Biochemist: This site on UPF0179 protein DRM97_07555 mixes acidic side chains with exposed leucines, prolines and aromatic rings, many on loops. How does an 89-residue minibinder satisfy both charge and grease?

Target: MGGSRKASQGYRGDRVRQFITAIPNVTAKVGFKFSFYGLPPECKGCRLYNLCSRLRKGCTYEVIEVRNIKHPCRIHDLVRVVKVVMHPIKGLVSSSIAVEGMVITYEGISCEVLECPYYDLCSPLGLLRGEKIKIIKVLDESVRCPKGKTLRLVLLEPL

Starting binder: YEEYYFPYPVHKRFKKLEKALKKLGKALKKNKKLAKEFRKSKNGLLRAFKKALKNAKDGQEEEKVLNRYIRRFFKLIERYKEKLKEANQ

A model of the two together, with the target as the first chain:
Amino acid sequence: MGGSRKASQGYRGDRVRQFITAIPNVTAKVGFKFSFYGLPPECKGCRLYNLCSRLRKGCTYEVIEVRNIKHPCRIHDLVRVVKVVMHPIKGLVSSSIAVEGMVITYEGISCEVLECPYYDLCSPLGLLRGEKIKIIKVLDESVRCPKGKTLRLVLLEPL
Amino acid sequence: YEEYYFPYPVHKRFKKLEKALKKLGKALKKNKKLAKEFRKSKNGLLRAFKKALKNAKDGQEEEKVLNRYIRRFFKLIERYKEKLKEANQ
């Protein structure tokens, strides 16, 4: 088989960021997708805090493995240990740097128009200013910036 | 759908937002111009938020809209705190 997986290490679109965490038992099935926004204060002092809080805020995850380990939870009654993969972050970048494989230092696109439908794409919640990110795919969807900026929709991956 | 993954984030964040909006509103009382600007901007953002919520097709989309707009409202608060600080120079 030509072009084997060993020849394509760093496989395009692979899910390289995997994490072990705990989620409500009722949702713990392969393929379940969720977004993480942090833990409530009631979780401080919980012995599972580090397990449940290791995810990046603002990112979407998908369960790829369910383990046979369950724990009591103050909030959800029962949580289950799972392995999740982080999905790439959708965002807008300047068209001039919208090149698959490009590695940039994330700065975001500063904008004062808070009601813009694209605001959260110009400065995605899941990205931290100053970190290295890779453009893993340039998307075809058109974006009409109200300020006239020439932007492209991309999938981003923090390094 | 059932309860989402962590019911605290949205509810508690709205409570924090309400407190921050009240505090900023009180701080702006002495500057009628900034208070008027803030009110107009807040109402515009509230309309965009309501429209986005109305278009959410399920609970997961609703959760995303809630988290996105809570962030935008805190950005608006930051903006007007900074404007007030500049006005008091």
């Amino acid at each position: 088989m030509g072009g084997s997986r060993k020849a394509s290490q760093g496989y395009r679109g692979d899910r390289v960021r995997q994490f072990i965490t705990a989620i409500p038992n009722v949702t713990a099935k392969v393929g379940f997708k969720f977004s993480f926004y942090g833990l409530p204060p009631e979780c401080k002092g919980c012995r599972l805090y580090n397990l449940c809080s290791r995810l990046r805020k603002g990112c979407t995850y998908e369960v790829i493995e369910v383990r046979n380990i369950k724990h009591p939870c103050r909030i959800h009654d029962l949580v289950r240990v799972v392995k999740v993969v982080m999905h790439p972050i959708k965002g807008l970048v300047s068209s001039s740097i919208a090149v698959e494989g490009m590695v940039i230092t994330y700065e975001g696109i500063s904008c004062e128009v808070l009601e813009c439908p694209y605001y959260d794409l110009c400065s995605p919640l899941g990205l931290l200013r100053g970190e290295k990110i890779k453009i893993i795919k340039v998307l075809d969807e058109s974006v009409r910036c109200p300020k006239g900026k020439t932007l492209r929709l991309v999938l981003l991956e923090p390094l | 759908y059932e309860e989402y993954y962590f019911p605290y984030p949205v509810h508690k964040r709205f409570k924090k937002l309400e407190k921050a909006l009240k505090k900023l509103g009180k701080a702006l009382k002495k500057n009628k111009k900034l208070a008027k600007e803030f009110r107009k901007s807040k109402n515009g953002l509230l309309r965009a938020f309501k429209k986005a919520l109305k278009n959410a097709k399920d609970g997961q989309e609703e959760e995303k809209v809630l988290n996105r707009y809570i962030r935008r409202f805190f950005k608006l608060i930051e903006r007007y705190k900074e404007k007030l600080k500049e006005a008091n120079q």

Structural biologist: The structures and outcomes here all come from prediction, and real binding may differ. The binder starts with its opening loop and helix 1 near target L39 to E42, helix 2 against L114 and E115, and helix 3 reaching from Y37 to the stretch between E112 and L125. Each trial builds on the baseline, the best design so far.

Biochemist: The first trial swaps L to I at position 45, E to F at position 63, R to M at position 71 and L to M at position 76. What happens?

Structural biologist: Predicted binding is far weaker, with no reliable pose. In helix 3, binder R71 normally forms a salt bridge with target D120 and hydrogen-bonds to S123. Methionine can do neither, though the other swaps may share the blame.

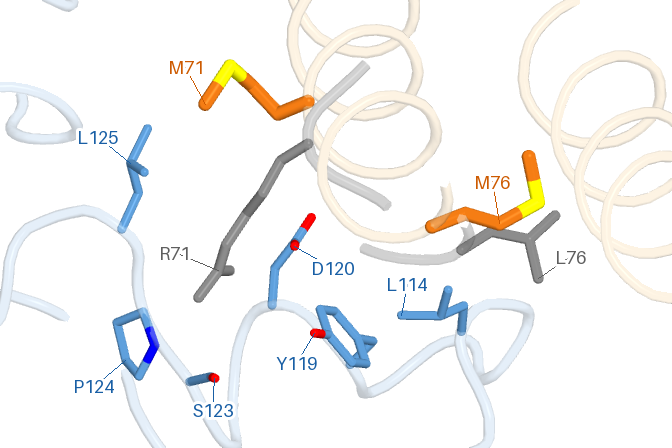
R to M at position 71 and L to M at position 76 near target L114 and D120, with old side chains gray, new ones orange and target residues blue. These views use one predicted model apiece and draw its polar contacts as dashes; the text goes by what most predictions agree on, which may be fewer bonds.

Biochemist: And F to Y at position 6, L to E at position 45, R to K at position 68 and R to S at position 71?

Structural biologist: That ranks far lower, and its placement is uncertain. Binder L45, in helix 2, lies against target L114 and E115, so glutamate there may suffer burial and charge repulsion, but it isn't tested alone.

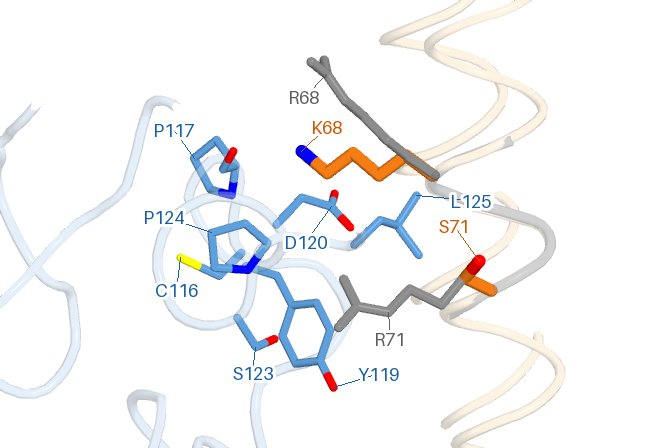
R to S at position 71 and R to K at position 68 near target D120 and S123.

Biochemist: What about Y to F at position 5, F to H at position 6, P to T at position 7 and R to I at position 72?

Structural biologist: The set is expected to hurt. The binder's loop finds target P24, but H6 gives up L39 and H76. In helix 3, I72 still touches target L114 and Y119, yet loses arginine's backbone hydrogen bonds and D120 salt bridge, a plausible cost.

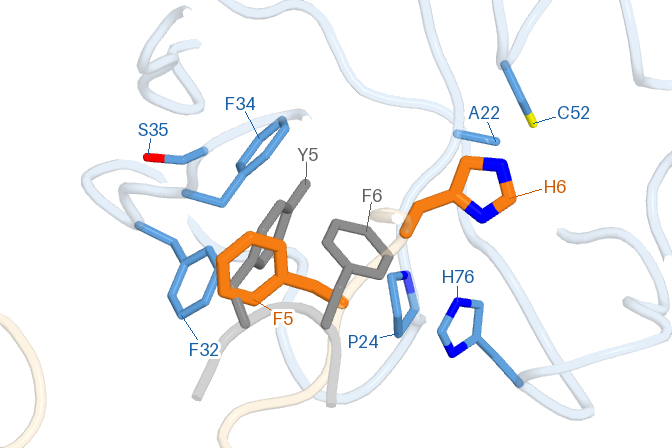
F to H at position 6 and Y to F at position 5 near target P24 and H76.

Biochemist: Next come Y to I at position 5, Y to I at position 8, N to I at position 67 and R to N at position 72.

Structural biologist: The ranking hardly moves, though the pose does. Binder N72 keeps a hydrogen bond to the target's L114 backbone, binder R68 takes up the D120 salt bridge, and binder I5 settles on target F32 and F34. These may offset the loss of arginine.

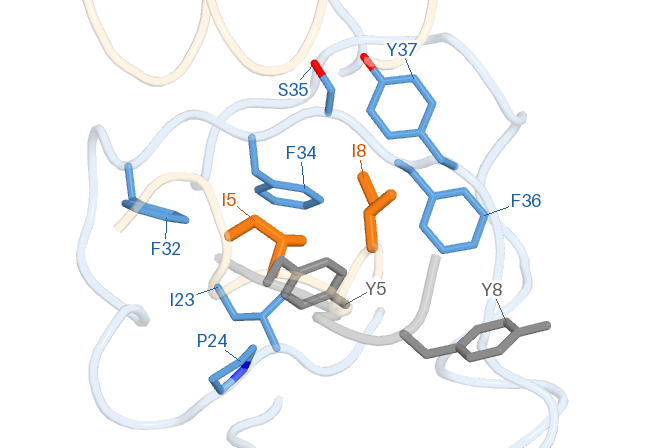
Y to I at position 5 and Y to I at position 8 near target F32, F34 and Y37.

Biochemist: How about Y to F at position 8, E to K at position 63, R to M at position 71 and R to T at position 72?

Structural biologist: Predicted binding weakens sharply, leaving no trustworthy pose. Both arginines that pair with target D120 disappear together, which may be too much to absorb.

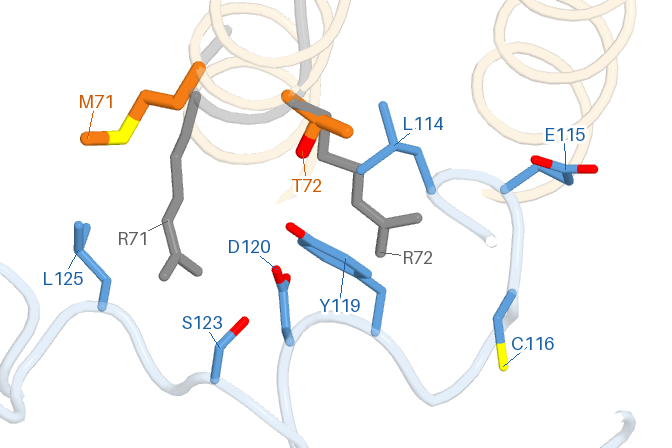
R to T at position 72 and R to M at position 71 near target L114 and D120.

Biochemist: And Y to H at position 5, A to V at position 48, R to Q at position 68 and R to K at position 72?

Structural biologist: This ranks much lower, without a dependable pose. Lysine keeps the charge but may not bridge target D120 and the L114 and C116 backbone as arginine does. Valine could also crowd target E115, which binder A48 touches.

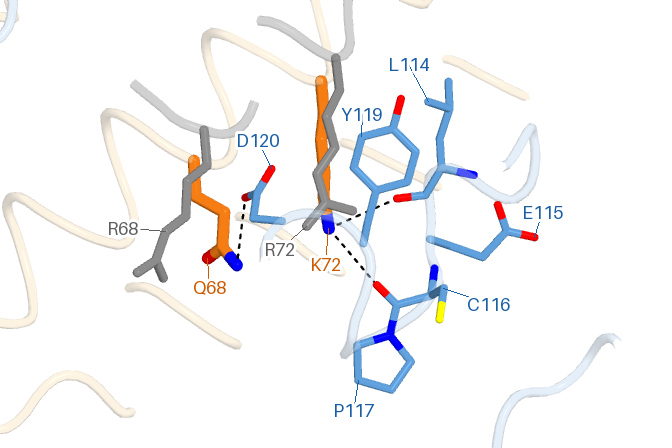
R to K at position 72 and R to Q at position 68 near target C116 and D120.

Biochemist: What of Y to F at position 4, Y to F at position 5, N to L at position 67 and R to H at position 71?

Structural biologist: Predicted binding is about level. Binder H71 stays on target L125 but loses the bonds to D120 and S123, so those are not indispensable. New contacts may compensate, including binder F4 with target F32 and binder P7 with target L39.

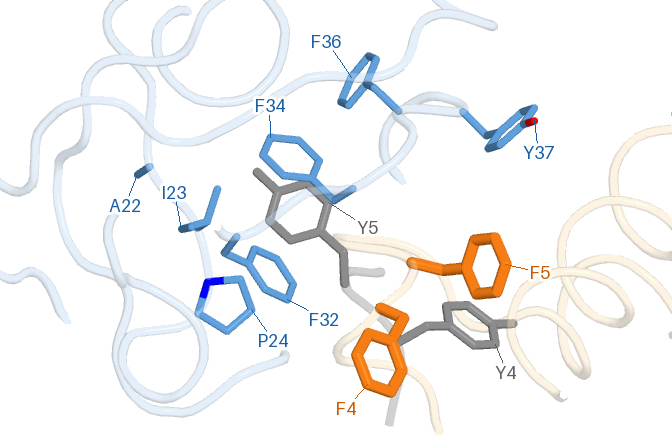
Y to F at position 5 and Y to F at position 4 near target P24 and F32.

Biochemist: Then K to R at position 12, alone?

Structural biologist: It ranks about the same. Either cation on helix 1 forms a salt bridge with target E42.

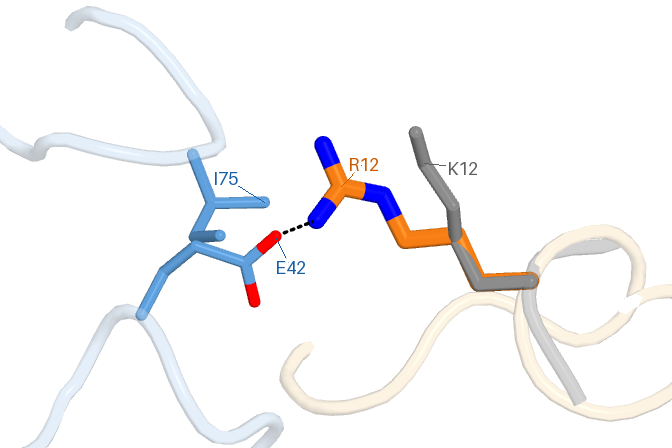
K to R at position 12 near target E42 and I75.

Biochemist: And R to N at position 68, alone?

Structural biologist: Predicted binding is stronger, and this becomes the baseline. Both residues rest against target D120 from helix 3, so the contacts don't explain the gain. A small neutral amide may simply fit better near binder R71 and R72.

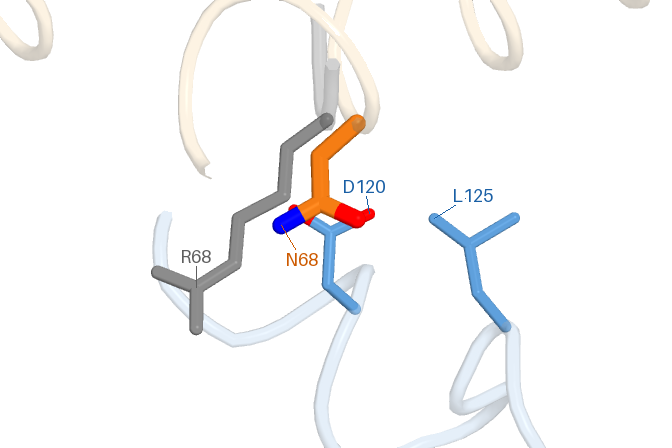
R to N at position 68 near target D120 and L125.

Biochemist: Now Y to F at position 5, Y to A at position 8, L to I at position 45 and R to I at position 72?

Structural biologist: These are expected to hurt badly, and no convincing pose emerges. Isoleucine cannot make binder R72's polar bonds, and position 68 no longer has an arginine to stand in at target D120. That may contribute, as may reshaping binder L45.

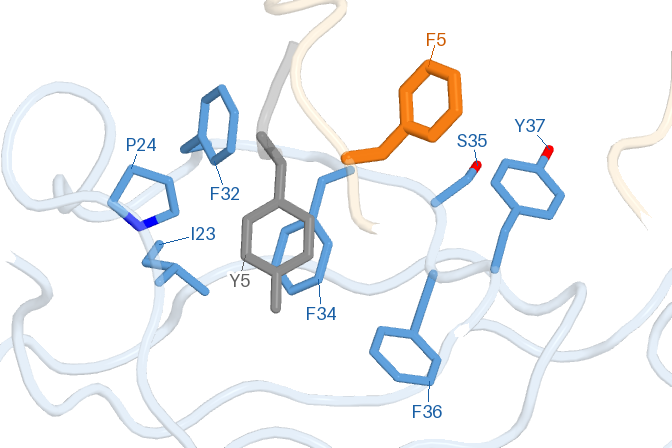
Y to F at position 5 near target P24, F32 and F34.

Biochemist: What about Y to L at position 5, P to L at position 7, R to S at position 71 and R to W at position 79?

Structural biologist: The variant ranks lower. Neither new leucine engages the target steadily. Binder S71 loses D120 and S123 and only grazes L125, while W79 lies on target E112 and L114 without arginine's backbone hydrogen bond. Little seems to repay those losses.

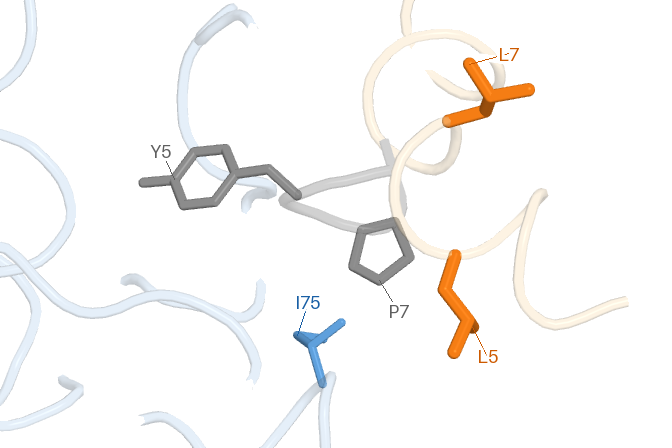
Y to L at position 5 and P to L at position 7 near target I75.

Biochemist: And P to E at position 9, Q to E at position 60, N to H at position 68 and R to K at position 72?

Structural biologist: Predicted binding is much weaker, with the pose unresolved. Lysine again replaces binder R72, and the glutamates alter residues that meet target P40 and the K33 backbone. No single cause can be picked out.

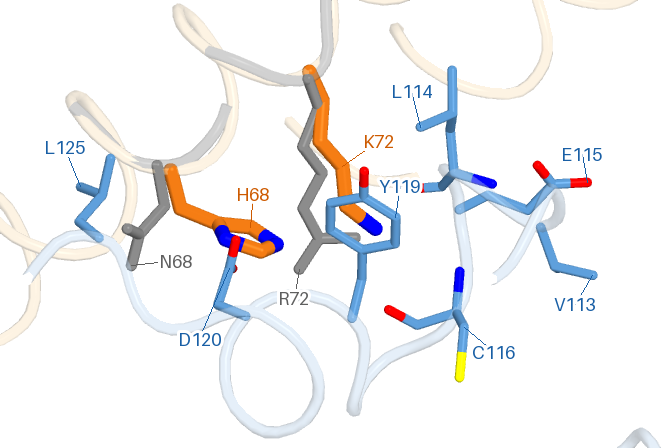
R to K at position 72 and N to H at position 68 near target L114 and D120.

Biochemist: How about A to P at position 48, E to D at position 63, K to H at position 75 and L to I at position 76?

Structural biologist: Together they are expected to hurt. Binder H75 gains a hydrogen bond to target Y119, but binder L45 and R79 both leave target L114. Proline may distort helix 2, loosening the cover over that leucine.

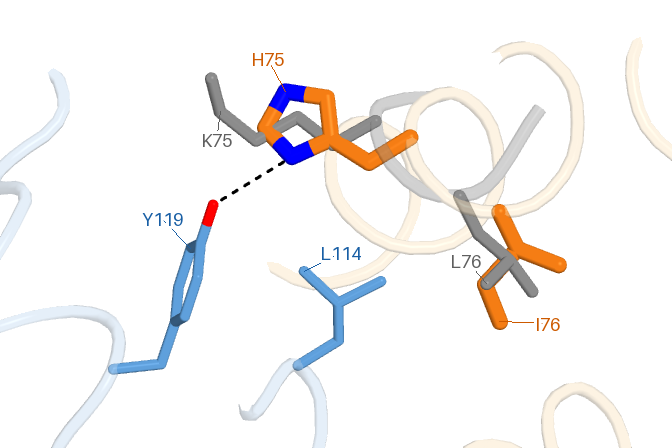
K to H at position 75 and L to I at position 76 near target L114 and Y119.

Biochemist: Then Y to D at position 1?

Structural biologist: The ranking is essentially unchanged. In this pose, neither residue at the binder's tip holds the target.

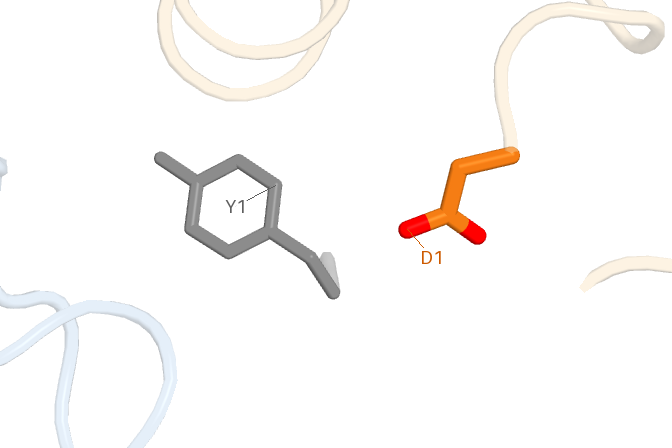
Y to D at position 1, with no target residue close enough to draw.

Biochemist: And Y to F at position 5, P to L at position 9, K to E at position 64 and R to I at position 79?

Structural biologist: This ranks higher and becomes the baseline. The pose shifts, bringing binder Y1, E3 and F6 onto target F34, V26 and P40 respectively, while the salt bridge to target E42 goes. Of the new binder residues, I79 rests on target E112, L9 and E64 only brush the surface, and F5 makes no lasting contact. The gain may come from the repositioned loop, but no swap can be credited alone.

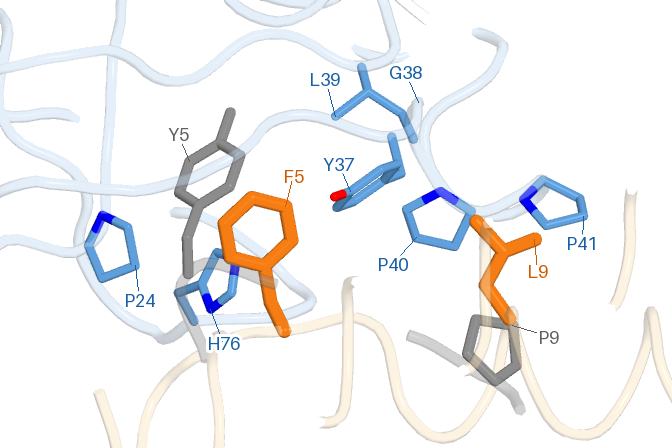
Y to F at position 5 and P to L at position 9 near target P24, L39 and P40.

Biochemist: Which design is best overall?

Structural biologist: That one, which also carries N68. It ranks far higher than the start, with a confidently predicted interface.

Final binder: YEEYFFPYLVHKRFKKLEKALKKLGKALKKNKKLAKEFRKSKNGLLRAFKKALKNAKDGQEEEEVLNNYIRRFFKLIEIYKEKLKEANQ

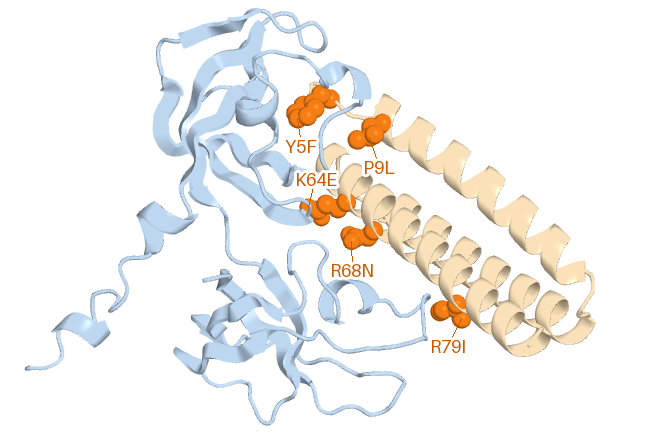
The final complex, with the target pale blue, the binder pale orange and side chains changed from the start as orange spheres.

Biochemist: So what does this target want?

Structural biologist: The predictions favor binder arginines at 71 and 72, pairing with target D120 and hydrogen-bonding to nearby backbone, with asparagine at 68. Binder L45, L76 and K75 cover target L114, and small A48 meets E115. Further along, binder E63 and N67 lie against target Y37, Q60 hydrogen-bonds to S35, and aromatic Y1 and F6 cover target F32, F34, L39 and P40.

The predictions argue against removing either arginine without new contacts elsewhere, and against disturbing positions 45 and 48. Those cautions come from combined swaps, so they are less certain than the preference for N68 over arginine.